Designing a nanobody against a bacterial GmrSD C-terminal domain protein

The target is a bacterial GmrSD restriction endonuclease C-terminal domain-containing protein: MEKFFNDDDWNYEIDLDEDCQSTRQELLILTSREPVKFTNPRNCVVRSGMWLDEYTGDEFKIANKMDIDHIIPRLYAHSHGGDAWPAQKKTQFSNDPINLVLTGRKETRKKNQKGPARYLPREEFICEYVALWKIIAERYNLDMHQRDKNIISKRLTTCQSNTD

The starting binder is a nanobody (VHH): QVQLQESGGGLVQAGGSLRLSCAASEHTSFIQARGWFRQAPGKEREFVAAINSSSKTRYYADSVKGRFTISRDNAKRTQYLQMSSLKPEDTAVYYCAASARKSFPGGSGFVNYWGQGTQVTVSS

In silico complex, binder last:
């Protein structure tokens, strides 16, 4: 029987390095194409910047218009072996930058907890998206639905690479 | 799983040159950014240089611009960091890095694969 999903173990609204900036704020700063502006002088909460939503191609200038999306959703991971992880590993997975994207609220609702067989982003990001599903699943030793494995394998064979 | 292995580190006098190499264990069509980071004792790991696979654009930290050159030999699955005009402050462990993302925005957090590191020591 699968263990209950405990929100506290999978929390990503924490300040892991205790610098007043949560994982979300750190991601907003790291991914903005322009210097960010903060809501206050302590520089803890981002108000504005310039972000490209890689899932949709939309551009955002106001931070609160976007949500964190986990490339491999937390509930997906929980259902595919993550329920057995120590709490520290669940927290690591939830805050690992390789598993995080900022996207508009409408798109997070559209993707929800779906794997790649049921949700893919815009064409320009698909190769990167399925590669990250593969890479993250390998890093965390996660299983996946067979249909998701099939889509990942199929889309990876069409990736164009100028380096290998 | 991709494995990265650095070589070419060592001891060199200030003003000297070294070339670091990083060999990949297998071909990867999905890797889009390749680069180098370094970590001096007591400091955070910092970005040094990167090359984007598609655009071939090269990026350098301000502290190394004009002195270091990144390159890649696709046939050998090897990337290189040519370091010239070395300074004592370049002393660090140098790490090879690769990512399925198009760049290393804001630092090491988006690196998917790391090498084990190679020591570079620049004596005055």

The site is largely helical. At the start, the binder's CDR1 rests Phe30 against target Ala131, Ile135 and Leu156, while CDR3 stretches from target Leu132, Ile135 and Arg139 across Pro97 to Leu27 and Thr31. Numbering is sequential along each chain and follows no antibody scheme.

All structures and binding outcomes here are computed, and none is measured. Each variant is built on and compared with the baseline, the best design so far.

Problem: What is the predicted effect on binding of tyrosine in place of Arg101?

Solution: Neutral, so the baseline stands. This CDR3 arginine hydrogen-bonds to the backbone of target Pro97, Ile98 and Leu100. Tyrosine gives up those bonds but keeps target Leu132 and adds Phe125, so packing may make up the loss.

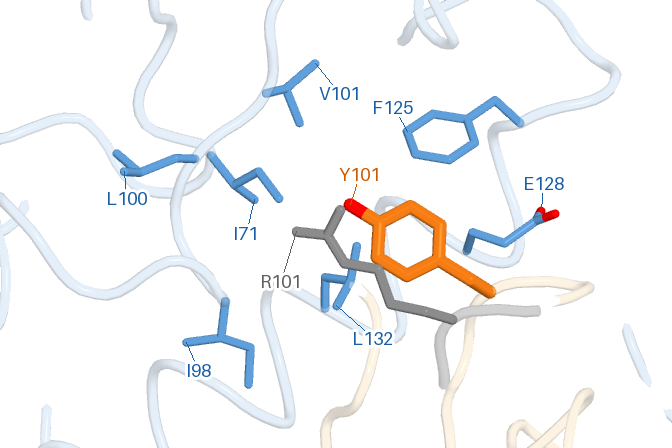
Tyrosine (orange) in place of Arg101 (gray), with target residues in blue, including Ile98, Phe125 and Leu132. These views use one predicted model apiece and draw its polar contacts as dashes; the discussion ignores those that don't recur across predictions.

Problem: The budget covers only variants predicted to improve binding. Does tryptophan in place of Asn112 qualify?

Solution: It doesn't; predicted binding falls sharply. This CDR3 asparagine lies against target Ile135 and makes a backbone hydrogen bond to target Arg139. With tryptophan the binder has no reliable placement, perhaps because the large ring lacks room.

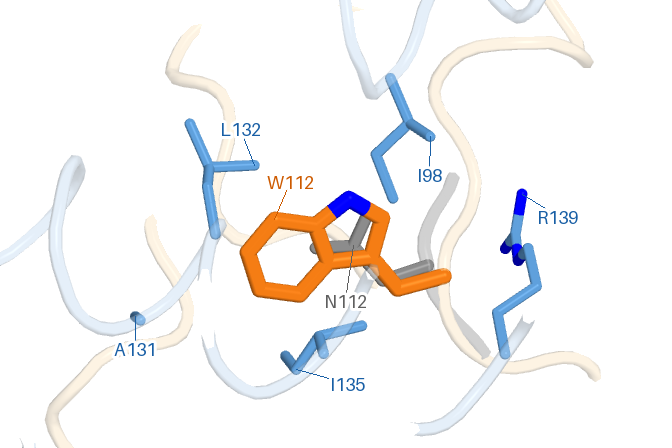
Tryptophan in place of Asn112, with target Ile98, Leu132, Ile135 and Arg139.

Problem: Predict which way asparagine in place of His27 shifts affinity.

Solution: Neither way; predicted affinity is about the same, and histidine stays. Neither side chain makes a lasting target contact from this CDR1 position, though binder Asn74 gains a hydrogen bond to the backbone of target Asp164.

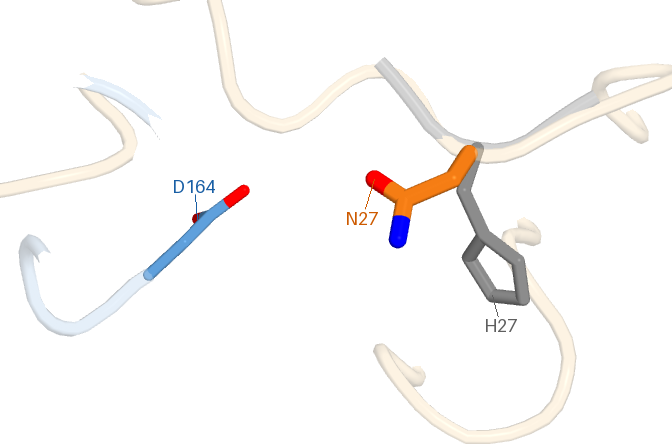
Asparagine in place of His27, with target Asp164.

Problem: What is the modelled effect of combining aspartate in place of Ser54, arginine in place of Gly109 and threonine in place of Asn112?

Solution: Negative. In CDR3, Arg109 forms a salt bridge with target Glu26, while Thr112 keeps target Ile135 but loses the bond to Arg139. Asp54 in CDR2 finds no steady partner. Binder Gln32 also lets go of target Glu128, and binder Tyr113 of target Ile135. No single substitution can be blamed.

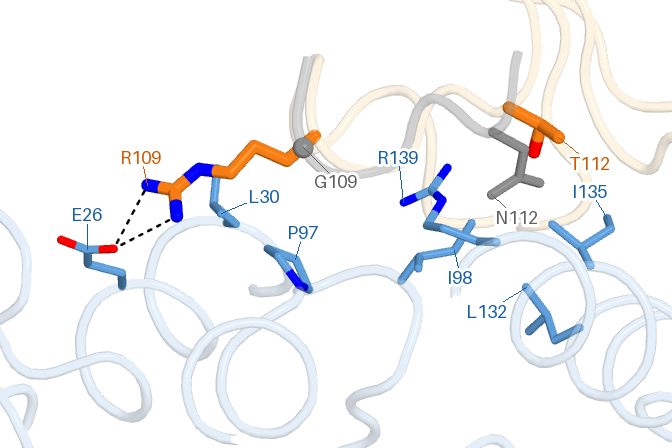
Arginine in place of Gly109 and threonine in place of Asn112, with target Glu26, Pro97, Ile135 and Arg139.

Problem: Does a variant with tyrosine in place of Arg34, isoleucine in place of Pro105 and threonine in place of Val111 merit the budget?

Solution: It doesn't; computed binding drops steeply. In the baseline, Arg34 in CDR1 has no stable target contact. In CDR3, Pro105 grazes target Leu30, and Val111 grazes target Ile98 and Arg139. The variant cannot be placed with confidence, and these light contacts do not reveal why.

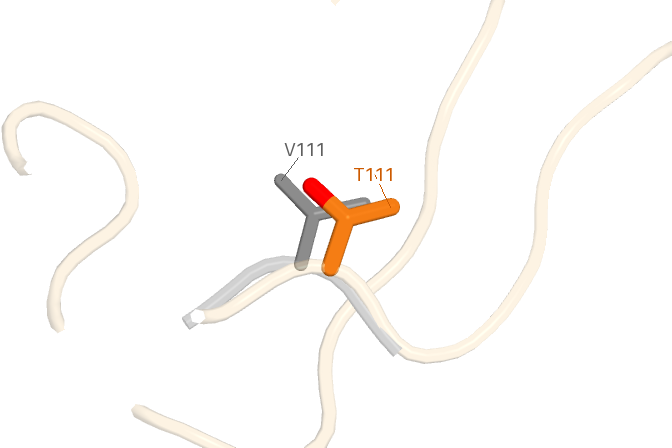
Threonine in place of Val111, with no target residue near enough to draw.

Problem: In which direction does threonine in place of Lys102 move affinity?

Solution: Downward; predicted affinity is far lower. Both side chains only brush target Glu128 from CDR3, and threonine also brushes target Glu54. Binder Gln32 loses its hydrogen bond to target Glu128, but the contacts hardly explain so large a fall.

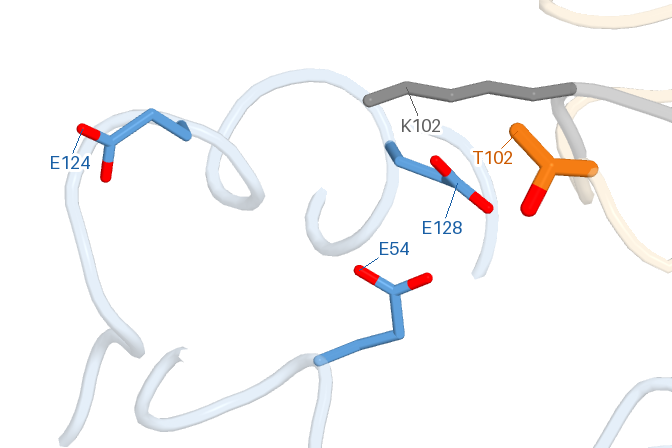
Threonine in place of Lys102, with target Glu54, Glu124 and Glu128.

Problem: What is the computed effect of tyrosine in place of Phe30?

Solution: Positive, and this variant becomes the baseline. The CDR1 ring keeps target Ala131, Ile135 and Leu156 and now reaches Cys159, while binder Asn74 meets target Asp164. Tyrosine plausibly preserves the aromatic fit on this hydrophobic patch while its hydroxyl extends the reach.

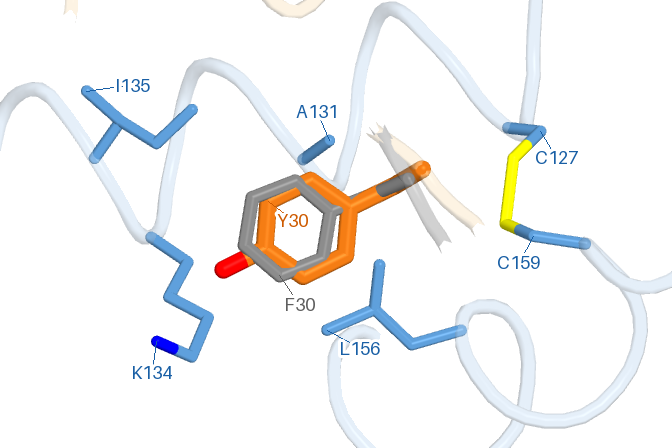
Tyrosine in place of Phe30, with target Ala131, Ile135, Leu156 and Cys159.

Problem: Does arginine in place of Asn112 qualify as an improvement?

Solution: It doesn't; modelled binding is much weaker. Asparagine sits against target Ile135, whereas the arginine variant has no dependable pose. A long, positive side chain probably fits poorly among hydrophobic residues and beside target Arg139.

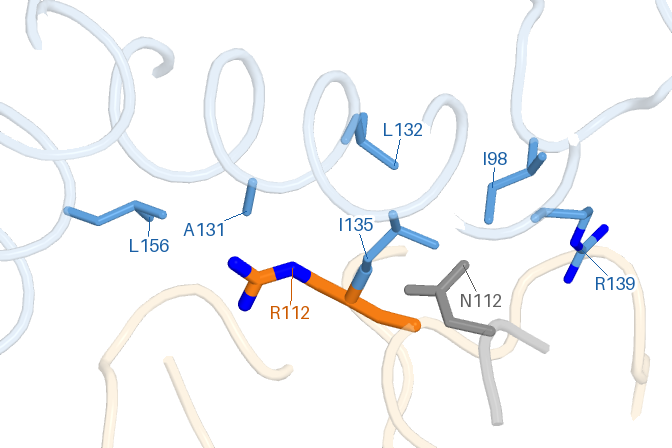
Arginine in place of Asn112, with target Ile98, Leu132, Ile135 and Arg139.

Problem: Predict the shift in affinity with leucine in place of Phe110.

Solution: Little shift is expected, so phenylalanine stays. Its CDR3 ring covers target Leu27, Thr31 and Pro97, while leucine covers Leu30 and Pro97. Binder Arg101 and Val111 lose hydrogen bonds, yet the patch seems to accept either hydrophobic shape.

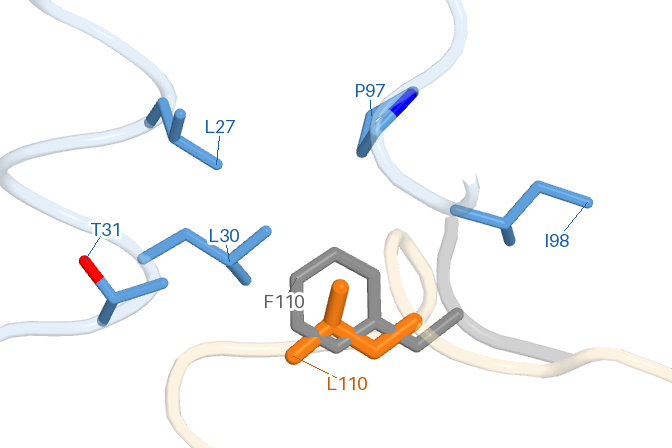
Leucine in place of Phe110, with target Leu27, Leu30, Thr31 and Pro97.

Problem: What is the predicted effect of arginine in place of Tyr30?

Solution: Strongly negative. Tyrosine's seat on target Ala131, Ile135, Leu156 and Cys159 gives way to an uncertain pose. A flexible, charged chain is presumably a poor replacement for a ring on this nonpolar surface.

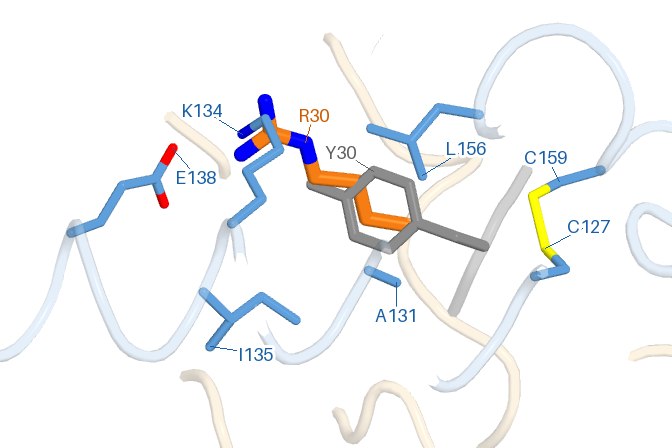
Arginine in place of Tyr30, overlaid on the earlier design's pose, with target Ala131, Ile135, Leu156 and Cys159.

Problem: If only gains in binding are funded, does phenylalanine in place of Asn112 qualify?

Solution: It doesn't; expected binding drops a long way. Asparagine touches target Ile135, but with phenylalanine no convincing complex emerges. Together with tryptophan and arginine, this suggests that bulk is the trouble, whatever the charge.

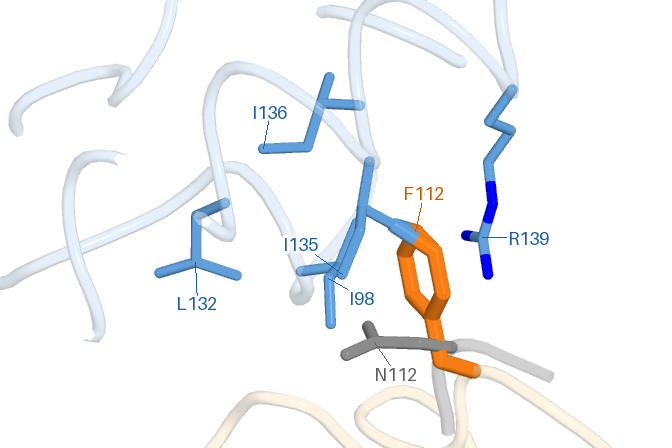
Phenylalanine in place of Asn112, with target Ile98, Leu132, Ile135 and Ile136.

Problem: Which way does alanine in place of Asn112 shift affinity?

Solution: Upward; predicted affinity rises, and alanine joins the baseline. It keeps the contact with target Ile135, and binder Tyr30 gains target Lys134, although binder Gln32 and Arg101 lose hydrogen bonds to target Glu128 and Pro97, respectively. A methyl group may suit this tight, hydrophobic spot better than a polar amide.

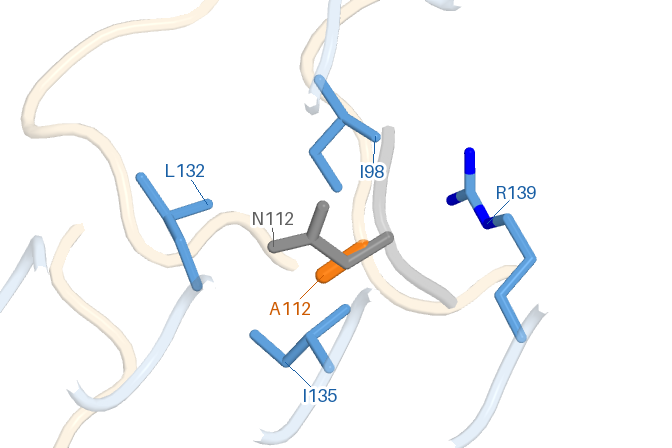
Alanine in place of Asn112, with target Ile98, Leu132, Ile135 and Arg139.

Problem: What is the modelled effect of aspartate in place of Ser29?

Solution: Neutral, and serine remains. Both residues lie against target Cys159 from CDR1. The backbone hydrogen bond to target Ser161 disappears, apparently at little cost.

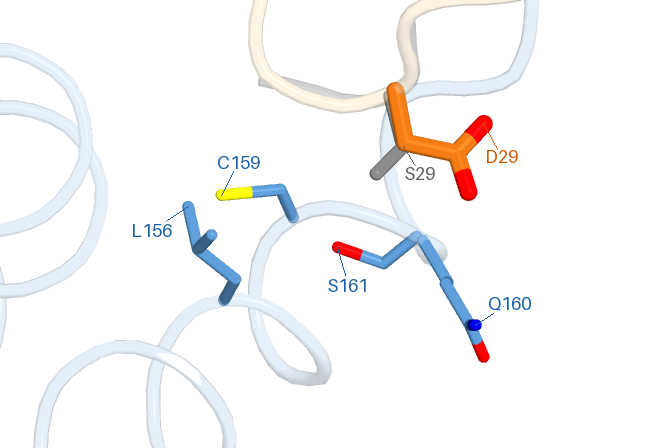
Aspartate in place of Ser29, with target Cys159, Gln160 and Ser161.

Problem: Does tyrosine in place of Phe110 earn a share of the budget?

Solution: It doesn't; predicted binding is flat. Tyrosine keeps target Pro97 but loses Leu30 and Thr31. Binder Arg101 meanwhile trades target Leu100 and Leu132 for Phe125. The added hydroxyl seems to offer no net benefit here.

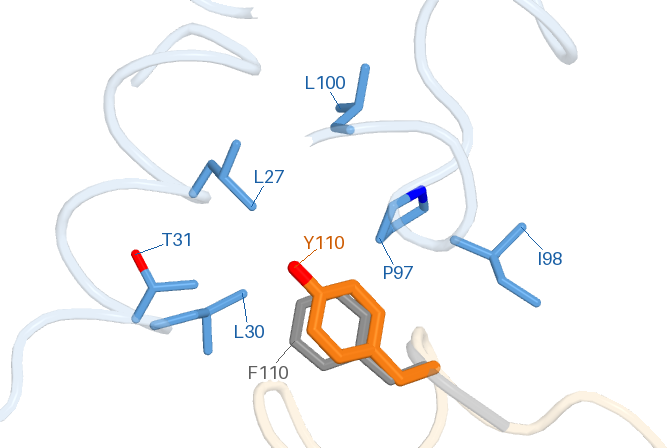
Tyrosine in place of Phe110, with target Leu27, Leu30, Thr31 and Pro97.

Problem: Predict how affinity moves with serine in place of Ile31.

Solution: Downward, by a large computed margin. This CDR1 isoleucine only skims target Ser161, serine holds no steady contact, and binder Phe110 loses target Thr31. These small changes leave the drop unexplained, though isoleucine might support the loop that carries Tyr30.

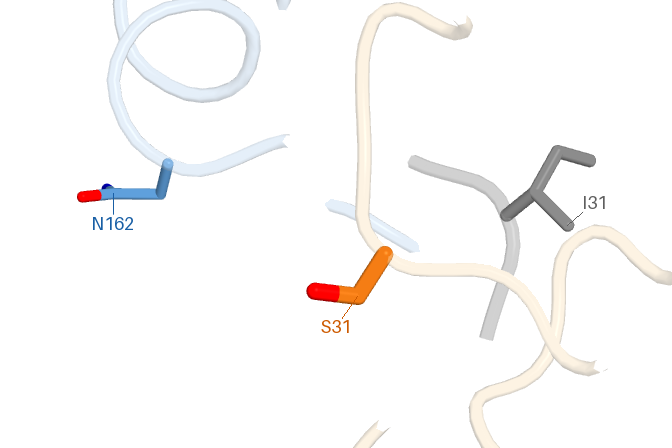
Serine in place of Ile31, with the old binder overlaid on the new pose and target Asn162 drawn.

Problem: What is the predicted effect of combining tyrosine in place of Ser53, leucine in place of Ser54 and leucine in place of Ser103?

Solution: Positive, and all three enter the baseline. Tyr53 and Leu54 in CDR2 only graze target Asn162, and position 103 in CDR3 still has no steady contact. Elsewhere, binder Arg101 regains its bond to target Pro97 and binder Phe104 meets target Leu30, while binder Arg34 and Arg72 lose salt bridges to target Asp164. The benefit may be indirect and cannot be assigned to one substitution.

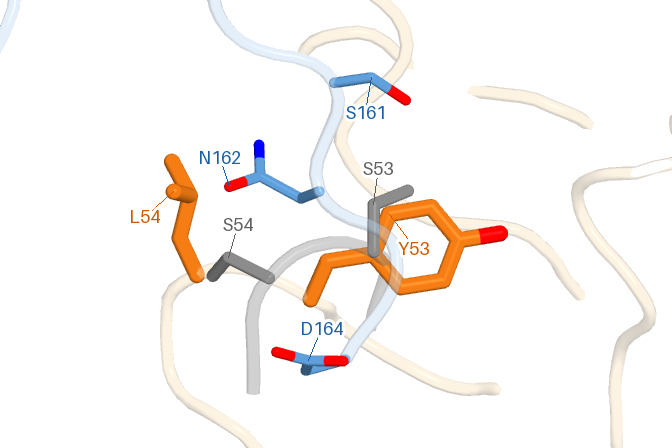
Tyrosine in place of Ser53 and leucine in place of Ser54, with target Ser161, Asn162 and Asp164.

Problem: Does proline in place of Gly109 qualify for the budget?

Solution: It doesn't; modelled binding goes down. This CDR3 glycine lightly touches target Asp96, Pro97 and Ile98. Proline settles against target Leu30 and Pro97, but binder Arg101 loses its hydrogen bond to target Pro97 and its salt bridge with Glu128. The rigid ring may distort the loop.

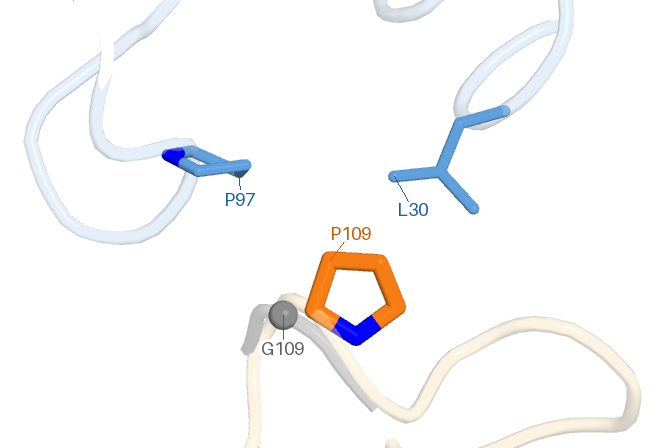
Proline in place of Gly109, with target Leu30 and Pro97.

The best design carries Tyr30, Tyr53, Leu54, Leu103 and Ala112. It has a confidently modelled interface and is predicted to bind far better than the start: QVQLQESGGGLVQAGGSLRLSCAASEHTSYIQARGWFRQAPGKEREFVAAINYLSKTRYYADSVKGRFTISRDNAKRTQYLQMSSLKPEDTAVYYCAASARKLFPGGSGFVAYWGQGTQVTVSS

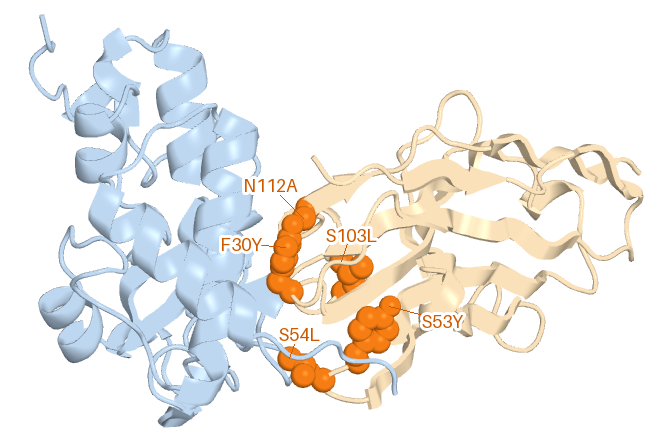
The final complex, with the target pale blue, the binder pale orange and side chains that differ from the start as orange spheres.

The predictions favor a binder that covers two hydrophobic patches. Around target Ile135, they favor an aromatic residue at binder position 30, preferably tyrosine, and a small one at 112, preferably alanine, with binder Tyr113 alongside hydrogen-bonding to target Glu138. Around target Leu30 and Pro97, binder position 110 does about equally well with phenylalanine, leucine or tyrosine. Between the patches, binder Arg101 bonds to the target's backbone and Glu128, although tyrosine serves comparably in the starting design.

The predictions also favor keeping binder Ile31, Lys102 and Gly109 despite their light contacts, and taking Tyr53, Leu54 and Leu103 as a set. They disfavor bulk at binder position 112, arginine at 30 and proline at 109.